The target was a bacterial carboxyltransferase domain-containing protein.

Target sequence: MEVDLRRHERIRRLQAPVRGVSGHTSRVRVEPLGESALILRELPVPPPVAAAKLNEVPGVVEAYAAFDTVAVIVDGPVDEHSLVEAVSSSGILELSRRHAIPVLYDGEDLEEVAARVGLTREETIALHAREYECRAVGFCPGFAYLAPLASPLDGLPRRASPRARVAPGSVAMAAGMTAVYPLERPGGWWIIGRTPLVLVDEVEDYFPIRAGDIVRFQAIDEREYASRMGERLTGAGL

Starting minibinder sequence: MLEEFEDMSLEDLSDALLDLQDRFDKLKQNPDEEDEEELEKLLKELEKLLDKLSKLVAKGKSKPQQKFLIESYQVFEKMLK

Computed backbone of the complex, before any changes:
Amino acid sequence: MEVDLRRHERIRRLQAPVRGVSGHTSRVRVEPLGESALILRELPVPPPVAAAKLNEVPGVVEAYAAFDTVAVIVDGPVDEHSLVEAVSSSGILELSRRHAIPVLYDGEDLEEVAARVGLTREETIALHAREYECRAVGFCPGFAYLAPLASPLDGLPRRASPRARVAPGSVAMAAGMTAVYPLERPGGWWIIGRTPLVLVDEVEDYFPIRAGDIVRFQAIDEREYASRMGERLTGAGL
Amino acid sequence: MLEEFEDMSLEDLSDALLDLQDRFDKLKQNPDEEDEEELEKLLKELEKLLDKLSKLVAKGKSKPQQKFLIESYQVFEKMLK
């Protein structure tokens, strides 16, 4: 991170002063991500909102929000000023899409999680069965990182000994986040339950949960689990 | 290697990212010194994968893989901090 390199590569680092009463200056950072993408940091709006605005900018192929950043794929030269202006503009308010995911809380680790955080099994379920925001999707196709877990559930790091195979539909938590494993994969999160839903289909391009969506977990019993096996989420934002 | 990535399913790309994550997790569990350089090297490997895939998008393929890699890069970077 040498000063000269930053000056040459980020010629627009010194942005025009923000016009305002307080005199505050906002700086969105635009940095290269390989040769054909850019990543925007220190956004003045939530990343999913920034992504929606960036998708409208000429030269942007598509924008992807995750956690605190938005990445854009570009198909040619793009003026950094245009990107910064897009995410700094007011006026676009997108409604969050909402999903409900039924969970049978019979996971292998549920009792251990409860013990480690000082709760009963029932208290753990009640605290987990609530709303979360999807902060990102990645690592496993359709794996939605949902946050924040409420205290004290948020205090549990990943398991020291990950499992070689976690079944599809496994509901898990670690490091302040919760998720559903949409496909079989290795994993080190604590498994607290399972959902009967199908959450990914690569062939049909079915990836219903996106960054910015709201996901609520709802406790169900074994009878409901069996009756809903293989069900999909309905269209988001319906 | 580039041709191999072009033909990979999203599941195959996920397996590659899990390998990168496993290497990261092992470094974090046994912090031995040079871990920052190795972690930055892993990020650079991901950036190179993104570059290779972006060239294939111009041929009307690989957009789902490119999306997946870009999203996963942001997740990976967040986990490093």
């Amino acid at each position: 991170m040498e000063v000269d390199l930053r000056r040459h590569e980020r010629i627009r680092r010194l942005q025009a002063p923000v016009r305002g009463v307080s005199g505050h200056t906002s700086r969105v950072r635009v940095e290269p991500l390989g040769e054909s993408a850019l990543i925007l940091r220190e956004l003045p709006v939530p990343p999913p909102v920034a992504a929606a605005k960036l998708n409208e900018v000429p030269g942007v192929v598509e924008a992807y929000a995750a956690f605190d950043t938005v990445a854009v794929i570009v198909d040619g030269p793009v003026d950094e000023h245009s990107l910064v202006e897009a995410v700094s503009s007011s006026g676009i308010l997108e409604l969050s899409r909402r999903h409900a995911i039924p969970v049978l809380y019979d996971g292998e680790d549920l009792e251990e999680v409860a013990a480690r955080v000082g709760l009963t099994r029932e208290e753990t379920i009640a605290l987990h069965a609530r709303e979360y925001e999807c902060r990102a999707v990645g690592f496993c196709p359709g794996f939605a990182y949902l946050a924040p877990l409420a205290s004290p559930l948020d205090g549990l790091p990943r398991r020291a000994s990950p499992r070689a195979r976690v079944a599809p539909g496994s509901v898990a938590m670690a490091a302040g986040m919760t998720a559903v494993y949409p496909l079989e994969r290795p994993g080190g999160w604590w498994i607290i339950g399972r959902t009967p839903l199908v959450l990914v289909d690569e062939v049909e391009d079915y990836f219903p949960i996106r960054a910015g969506d709201i996901v609520r977990f709802q406790a169900i019993d074994e009878r409901e689990y069996a009756s809903r096996m293989g069900e999909r989420l309905t269209g988001a934002g319906l | 290697m580039l041709e191999e990535f072009e033909d990979m399913s999203l599941e195959d790309l996920s397996d590659a990212l899990l390998d990168l994550q496993d290497r990261f997790d092992k470094l974090k569990q046994n912090p031995d010194e040079e871990d920052e350089e190795e972690l930055e090297k892993l990020l650079k490997e991901l950036e190179k994968l993104l570059d290779k895939l972006s060239k294939l998008v111009a041929k009307g393929k690989s957009k789902p893989q490119q999306k997946f890699l870009i999203e996963s890069y942001q997740v990976f970077e967040k986990m490093l901090k």

Every structure described here was modelled, and every effect on binding came from a computed assessment of the interface rather than from an experiment.

The first round made the edit P64Q in helix 3 of the binder, where the proline had no steady contact with the target. The edit was predicted to improve binding over the starting design, and this variant became the reference. Q64 formed hydrogen bonds to the backbone of target E202 and to target D205, while binder I70 gained packing against target L33 and A71. The likely benefit was that glutamine could reach this acidic patch and donate hydrogen bonds without bringing a negative charge. Removing a proline may also have steadied the helix.

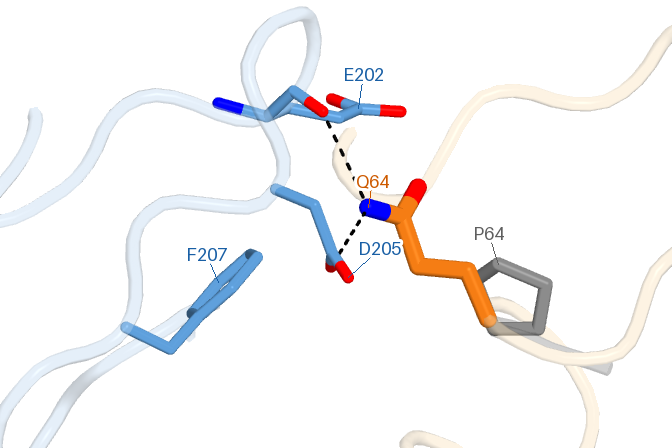
The P64Q edit beside target E202, D205 and F207, with the old side chain in gray, the new one in orange and target residues in blue. The close-ups each come from a single predicted structure, whose polar contacts are dashed; the text goes by what most predictions agree on, which may be fewer bonds.

The second round tried K63I at the neighbouring binder position, whose lysine made no lasting target contact in the reference. The variant scored below the reference and was set aside. Isoleucine found no steady partner either, so direct contacts did not explain the loss. Lysine may have suited the local charge better, since it paired with target E62 in the starting model.

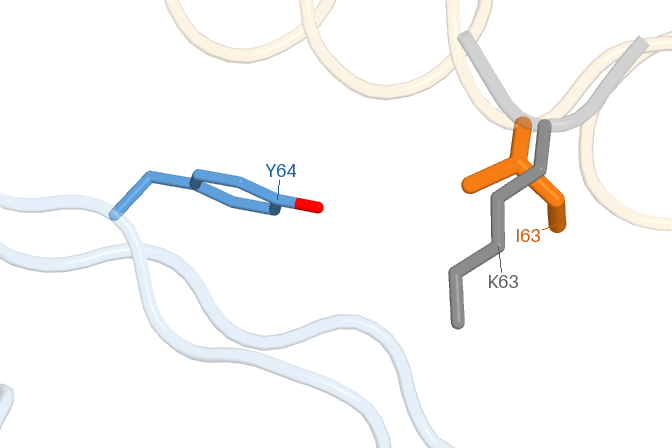
The K63I edit, shown with target Y64.

In the third round, L18I altered a leucine in binder helix 1 that lay against target F139 and P186. Predicted affinity was essentially unchanged, and the reference was retained. I18 touched the same residues, which suggested that this nonpolar contact could accommodate either side-chain shape.

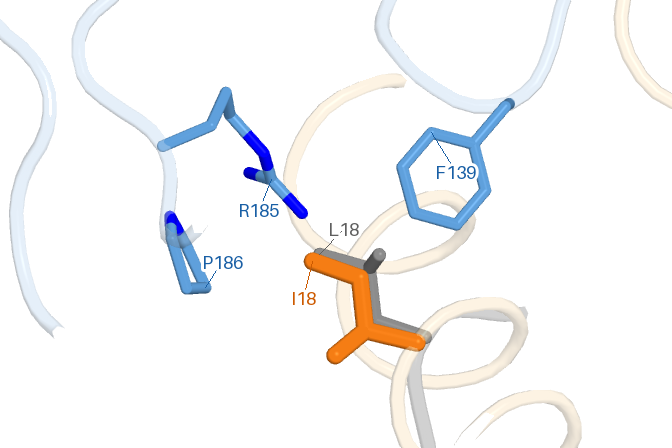
The L18I edit, shown with target F139, R185 and P186.

The fourth round applied the same exchange one position earlier, as L17I. Binder L17 had rested on the ring of target F139. This variant was expected to be a weaker binder than the reference and was not kept. I17 had no steady target contact, and the binder shifted on the surface. Isoleucine branches closer to the backbone than leucine, and probably could not present its nonpolar bulk to the ring from this position.

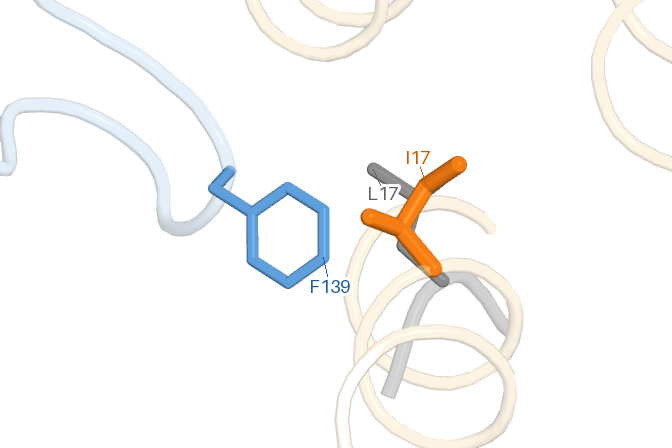
The L17I edit, shown with target F139.

The fifth round introduced V75L in binder helix 3, where valine sat among the aromatic target residues F67, F139 and Y145. The result was a predicted gain, and the design carrying both P64Q and V75L became the reference. L75 kept those aromatic partners and also reached target G138. The binding pose moved, with binder S14 and L18 settling against target R185 and binder D15 against target P186, although binder L10 lost contact with target P141 and E202. The longer side chain probably filled the hydrophobic recess more completely, and the reseating of helix 1 may have contributed.

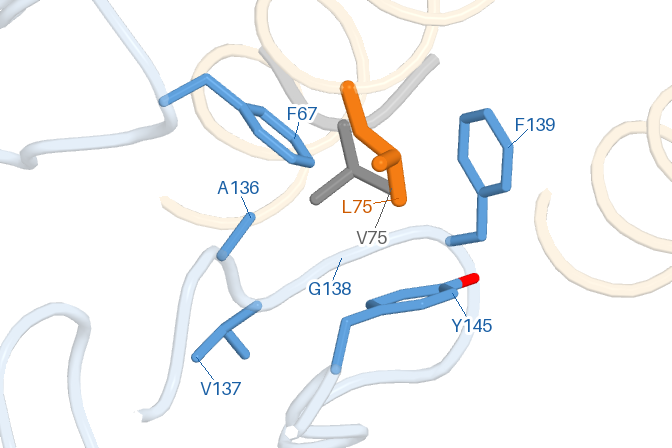
The V75L edit, shown with target F67, A136, V137, G138, F139 and Y145.

In the sixth round, the edit was D22N in binder helix 1. The aspartate had touched target R158 and P162 and formed a salt bridge with the arginine. Predicted affinity was far lower, so the reference stood. N22 held no steady contact, and the salt bridge between binder D15 and target R185 disappeared as well. Because asparagine is nearly the same size as aspartate, the missing negative charge was the likeliest cause.

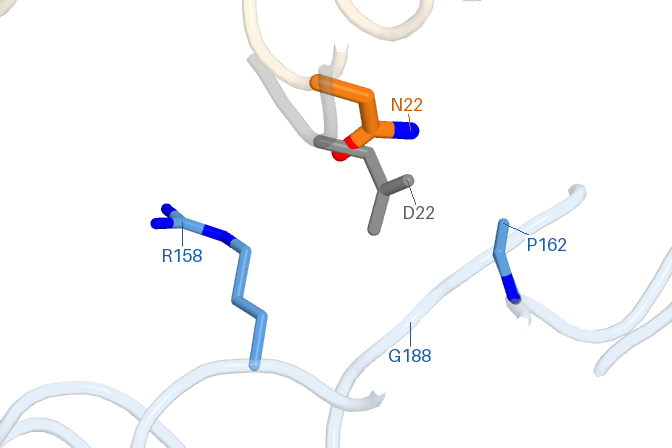
The D22N edit, shown with target R158, P162 and G188.

The seventh round tested K26L, one helical turn further along. Binder K26 had lain against target A160 and made hydrogen bonds to the backbone of target R159 and A160. The variant scored about level with the reference and was not adopted. L26 leaned on target R158 instead, while binder D22 and Q29 found hydrogen bonds to the backbone of target G188 and R158, respectively. These contacts may have offset those of the lysine, or the original bonds may have been worth little.

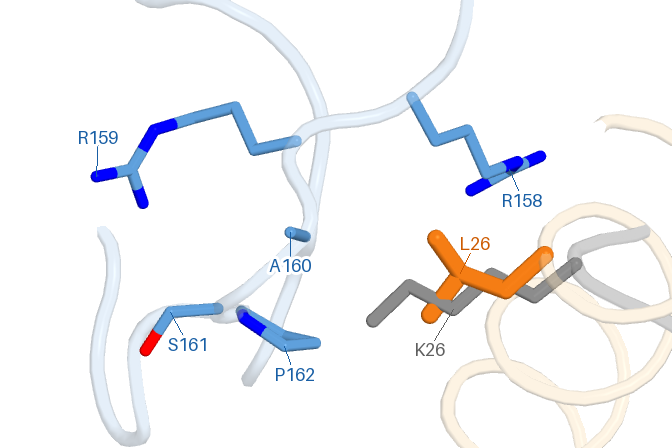
The K26L edit, shown with target R158, R159, A160, S161 and P162.

The eighth round returned to binder helix 3 with K67R, replacing a lysine that packed against target Y64 and F207. The edit was predicted to impair binding severely and was discarded. R67 stayed on target Y64 and added a salt bridge to target D205, but no longer touched F207. Across the interface, helix 1 lost packing against target R185 and P186. The broader guanidinium group may have fitted poorly beside the aromatic rings, and the new ion pair apparently could not compensate.

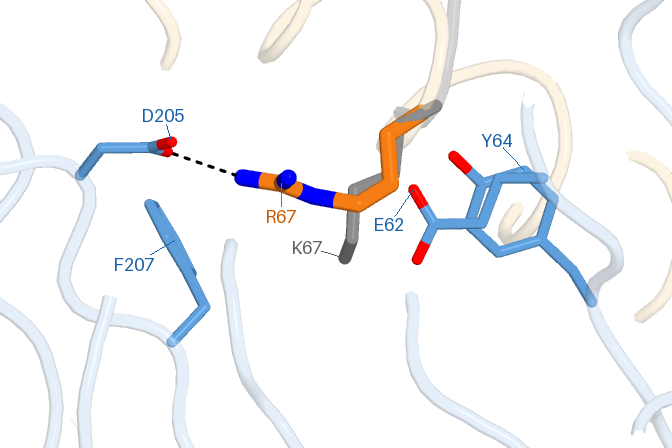
The K67R edit, shown with target E62, Y64, D205 and F207.

F68M followed in the ninth round, at a position in binder helix 3 where phenylalanine met target F139 and P141. The variant scored far below the reference, which remained in place. M68 touched only the proline, the pose shifted, and binder S14 lost its hydrogen bonds to target R185 and the F139 backbone. A flat, rigid ring probably fitted this surface in a way that a flexible methionine could not, and may have helped hold helix 1 in position.

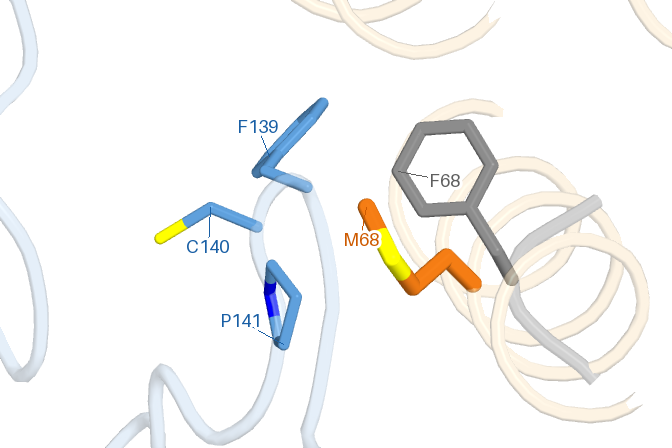
The F68M edit, shown with target F139, C140 and P141.

The tenth round shortened an acidic side chain in binder helix 3 through E77D. The glutamate had formed a salt bridge with target R41. No appreciable change in binding was predicted, and the edit was not carried forward. D77 preserved the salt bridge, although the pose shifted and helix 1 exchanged some contacts for others. Side-chain length seemed to matter little here, provided the acid could still reach the arginine.

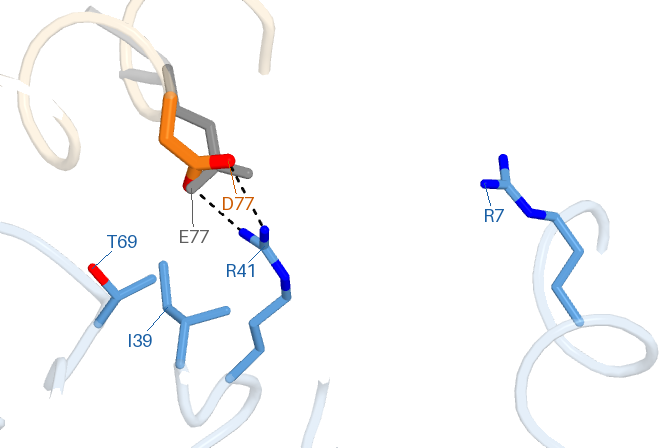
The E77D edit, shown with target R7, I39, R41 and T69.

In the eleventh round, S14A removed a hydroxyl group from binder helix 1. The serine had lain against target R185 and formed hydrogen bonds with both that residue and the backbone of target F139. A large predicted loss followed, leaving the reference unchanged. A14 merely touched F139, the binder moved, and its D15 lost the salt bridge to target R185. The hydroxyl had probably anchored the helix to polar groups that a methyl side chain could not satisfy.

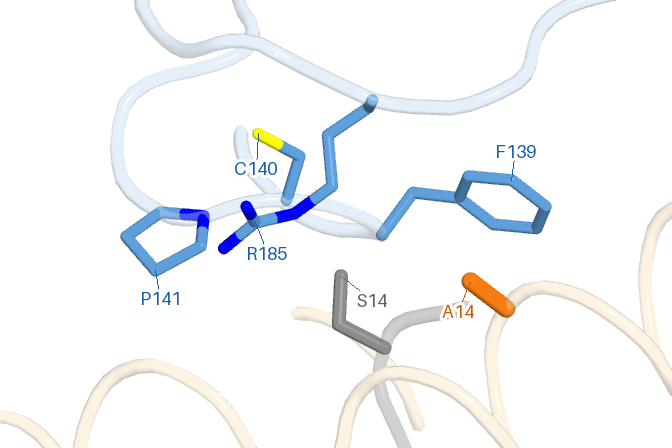
The S14A edit, shown with target F139, C140, P141 and R185.

The twelfth round revisited binder L17, the leucine resting on target F139, with L17Q. Predicted affinity was lower than that of the reference, and the leucine was retained. Q17 still reached F139, but helix 1 lost packing against target R185 and P186. Taken with L17I, this suggested that the position needed both reach and a nonpolar tip, with isoleucine lacking the first and glutamine the second.

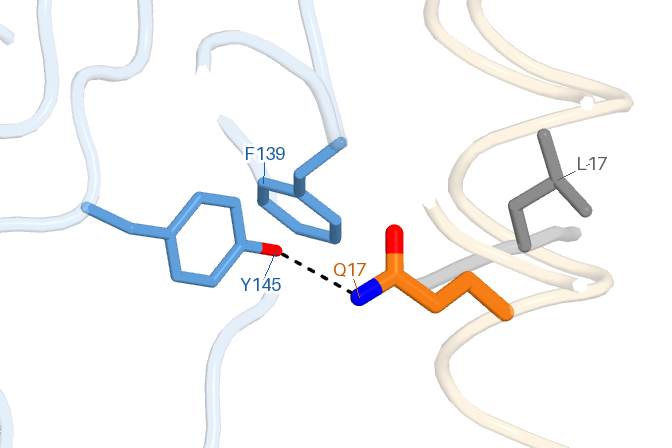
The L17Q edit, shown with target F139 and Y145.

The thirteenth round made the edit D15I in binder helix 1, where aspartate paired with target R185 and touched target P186. The variant was expected to be a much weaker binder and was dropped. In the shifted pose, I15 had no steady target contact, binder S14 came away from target R185, and binder L17 left target F139. The salt bridge had probably secured this stretch of the helix, a role that a hydrocarbon side chain could not take over.

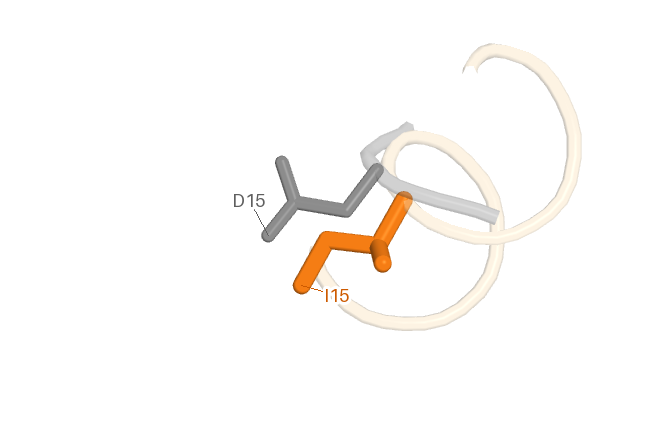
The D15I edit, with the old binder laid onto the new pose and no target residue near enough to be drawn.

In the fourteenth round, V57T changed the loop between binder helices 2 and 3, where the backbone of V57 made a hydrogen bond to the backbone of target E35. The edit was predicted to impair binding and was not kept. T57 only grazed E35, and binder K63 lost a salt bridge to target D205. Since the original bond did not involve the side chain, the effect was probably indirect, with the more polar threonine altering how the loop sat.

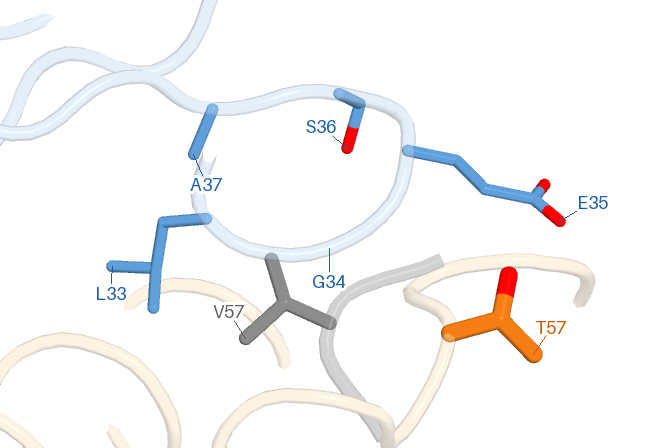
The V57T edit, shown with target L33, G34, E35, S36 and A37.

The fifteenth round tried K26I, again replacing the binder lysine that bonded to the backbone of target R159 and A160. Predicted affinity stayed close to that of the reference, which was kept. Like leucine, I26 rested on target R158, and binder D22 gained a hydrogen bond to the backbone of target G188. The agreement between the two variants suggested that lysine was dispensable here.

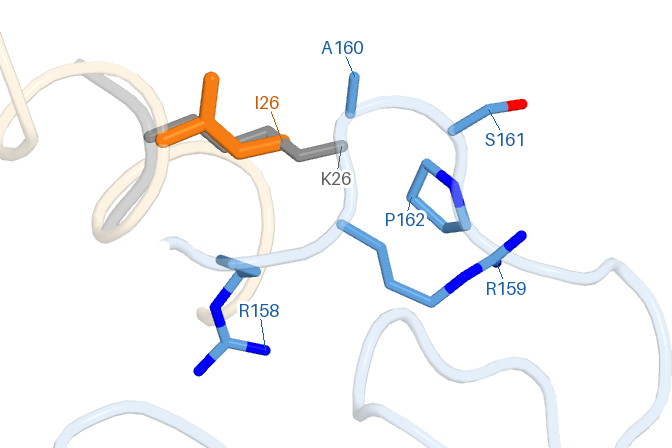
The K26I edit, shown with target R158, R159, A160, S161 and P162.

The best design overall was the reference established in the fifth round, carrying P64Q and V75L. It scored far above the starting design, and its interface was predicted with confidence.

Final sequence: MLEEFEDMSLEDLSDALLDLQDRFDKLKQNPDEEDEEELEKLLKELEKLLDKLSKLVAKGKSKQQQKFLIESYQLFEKMLK

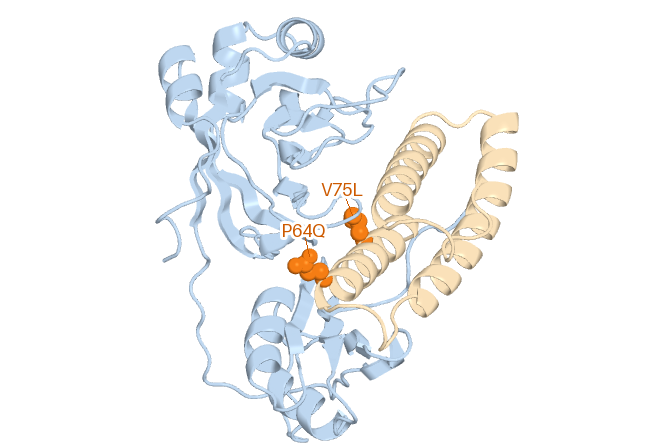
The final complex, with the target in pale blue, the binder in pale orange and the side chains that differ from the start as orange spheres.

Taken together, the predictions favored a binder that surrounded target F139 with well-fitted nonpolar side chains: leucine at binder position 17, phenylalanine at 68, and leucine rather than valine at 75. Around this core, they favored a serine hydroxyl at binder position 14, aspartates at 15 and 22 facing target R185 and R158, and glutamine at 64 beside target E202 and D205. Lysine was preferred at binder positions 63 and 67, and valine at 57. The models tolerated isoleucine at binder position 18, leucine or isoleucine at 26, and either acid at 77. The changes they most strongly disfavored were removing the hydroxyl at 14, the charge at 15 or 22, or the ring at 68, and placing arginine at 67, even though it added a salt bridge.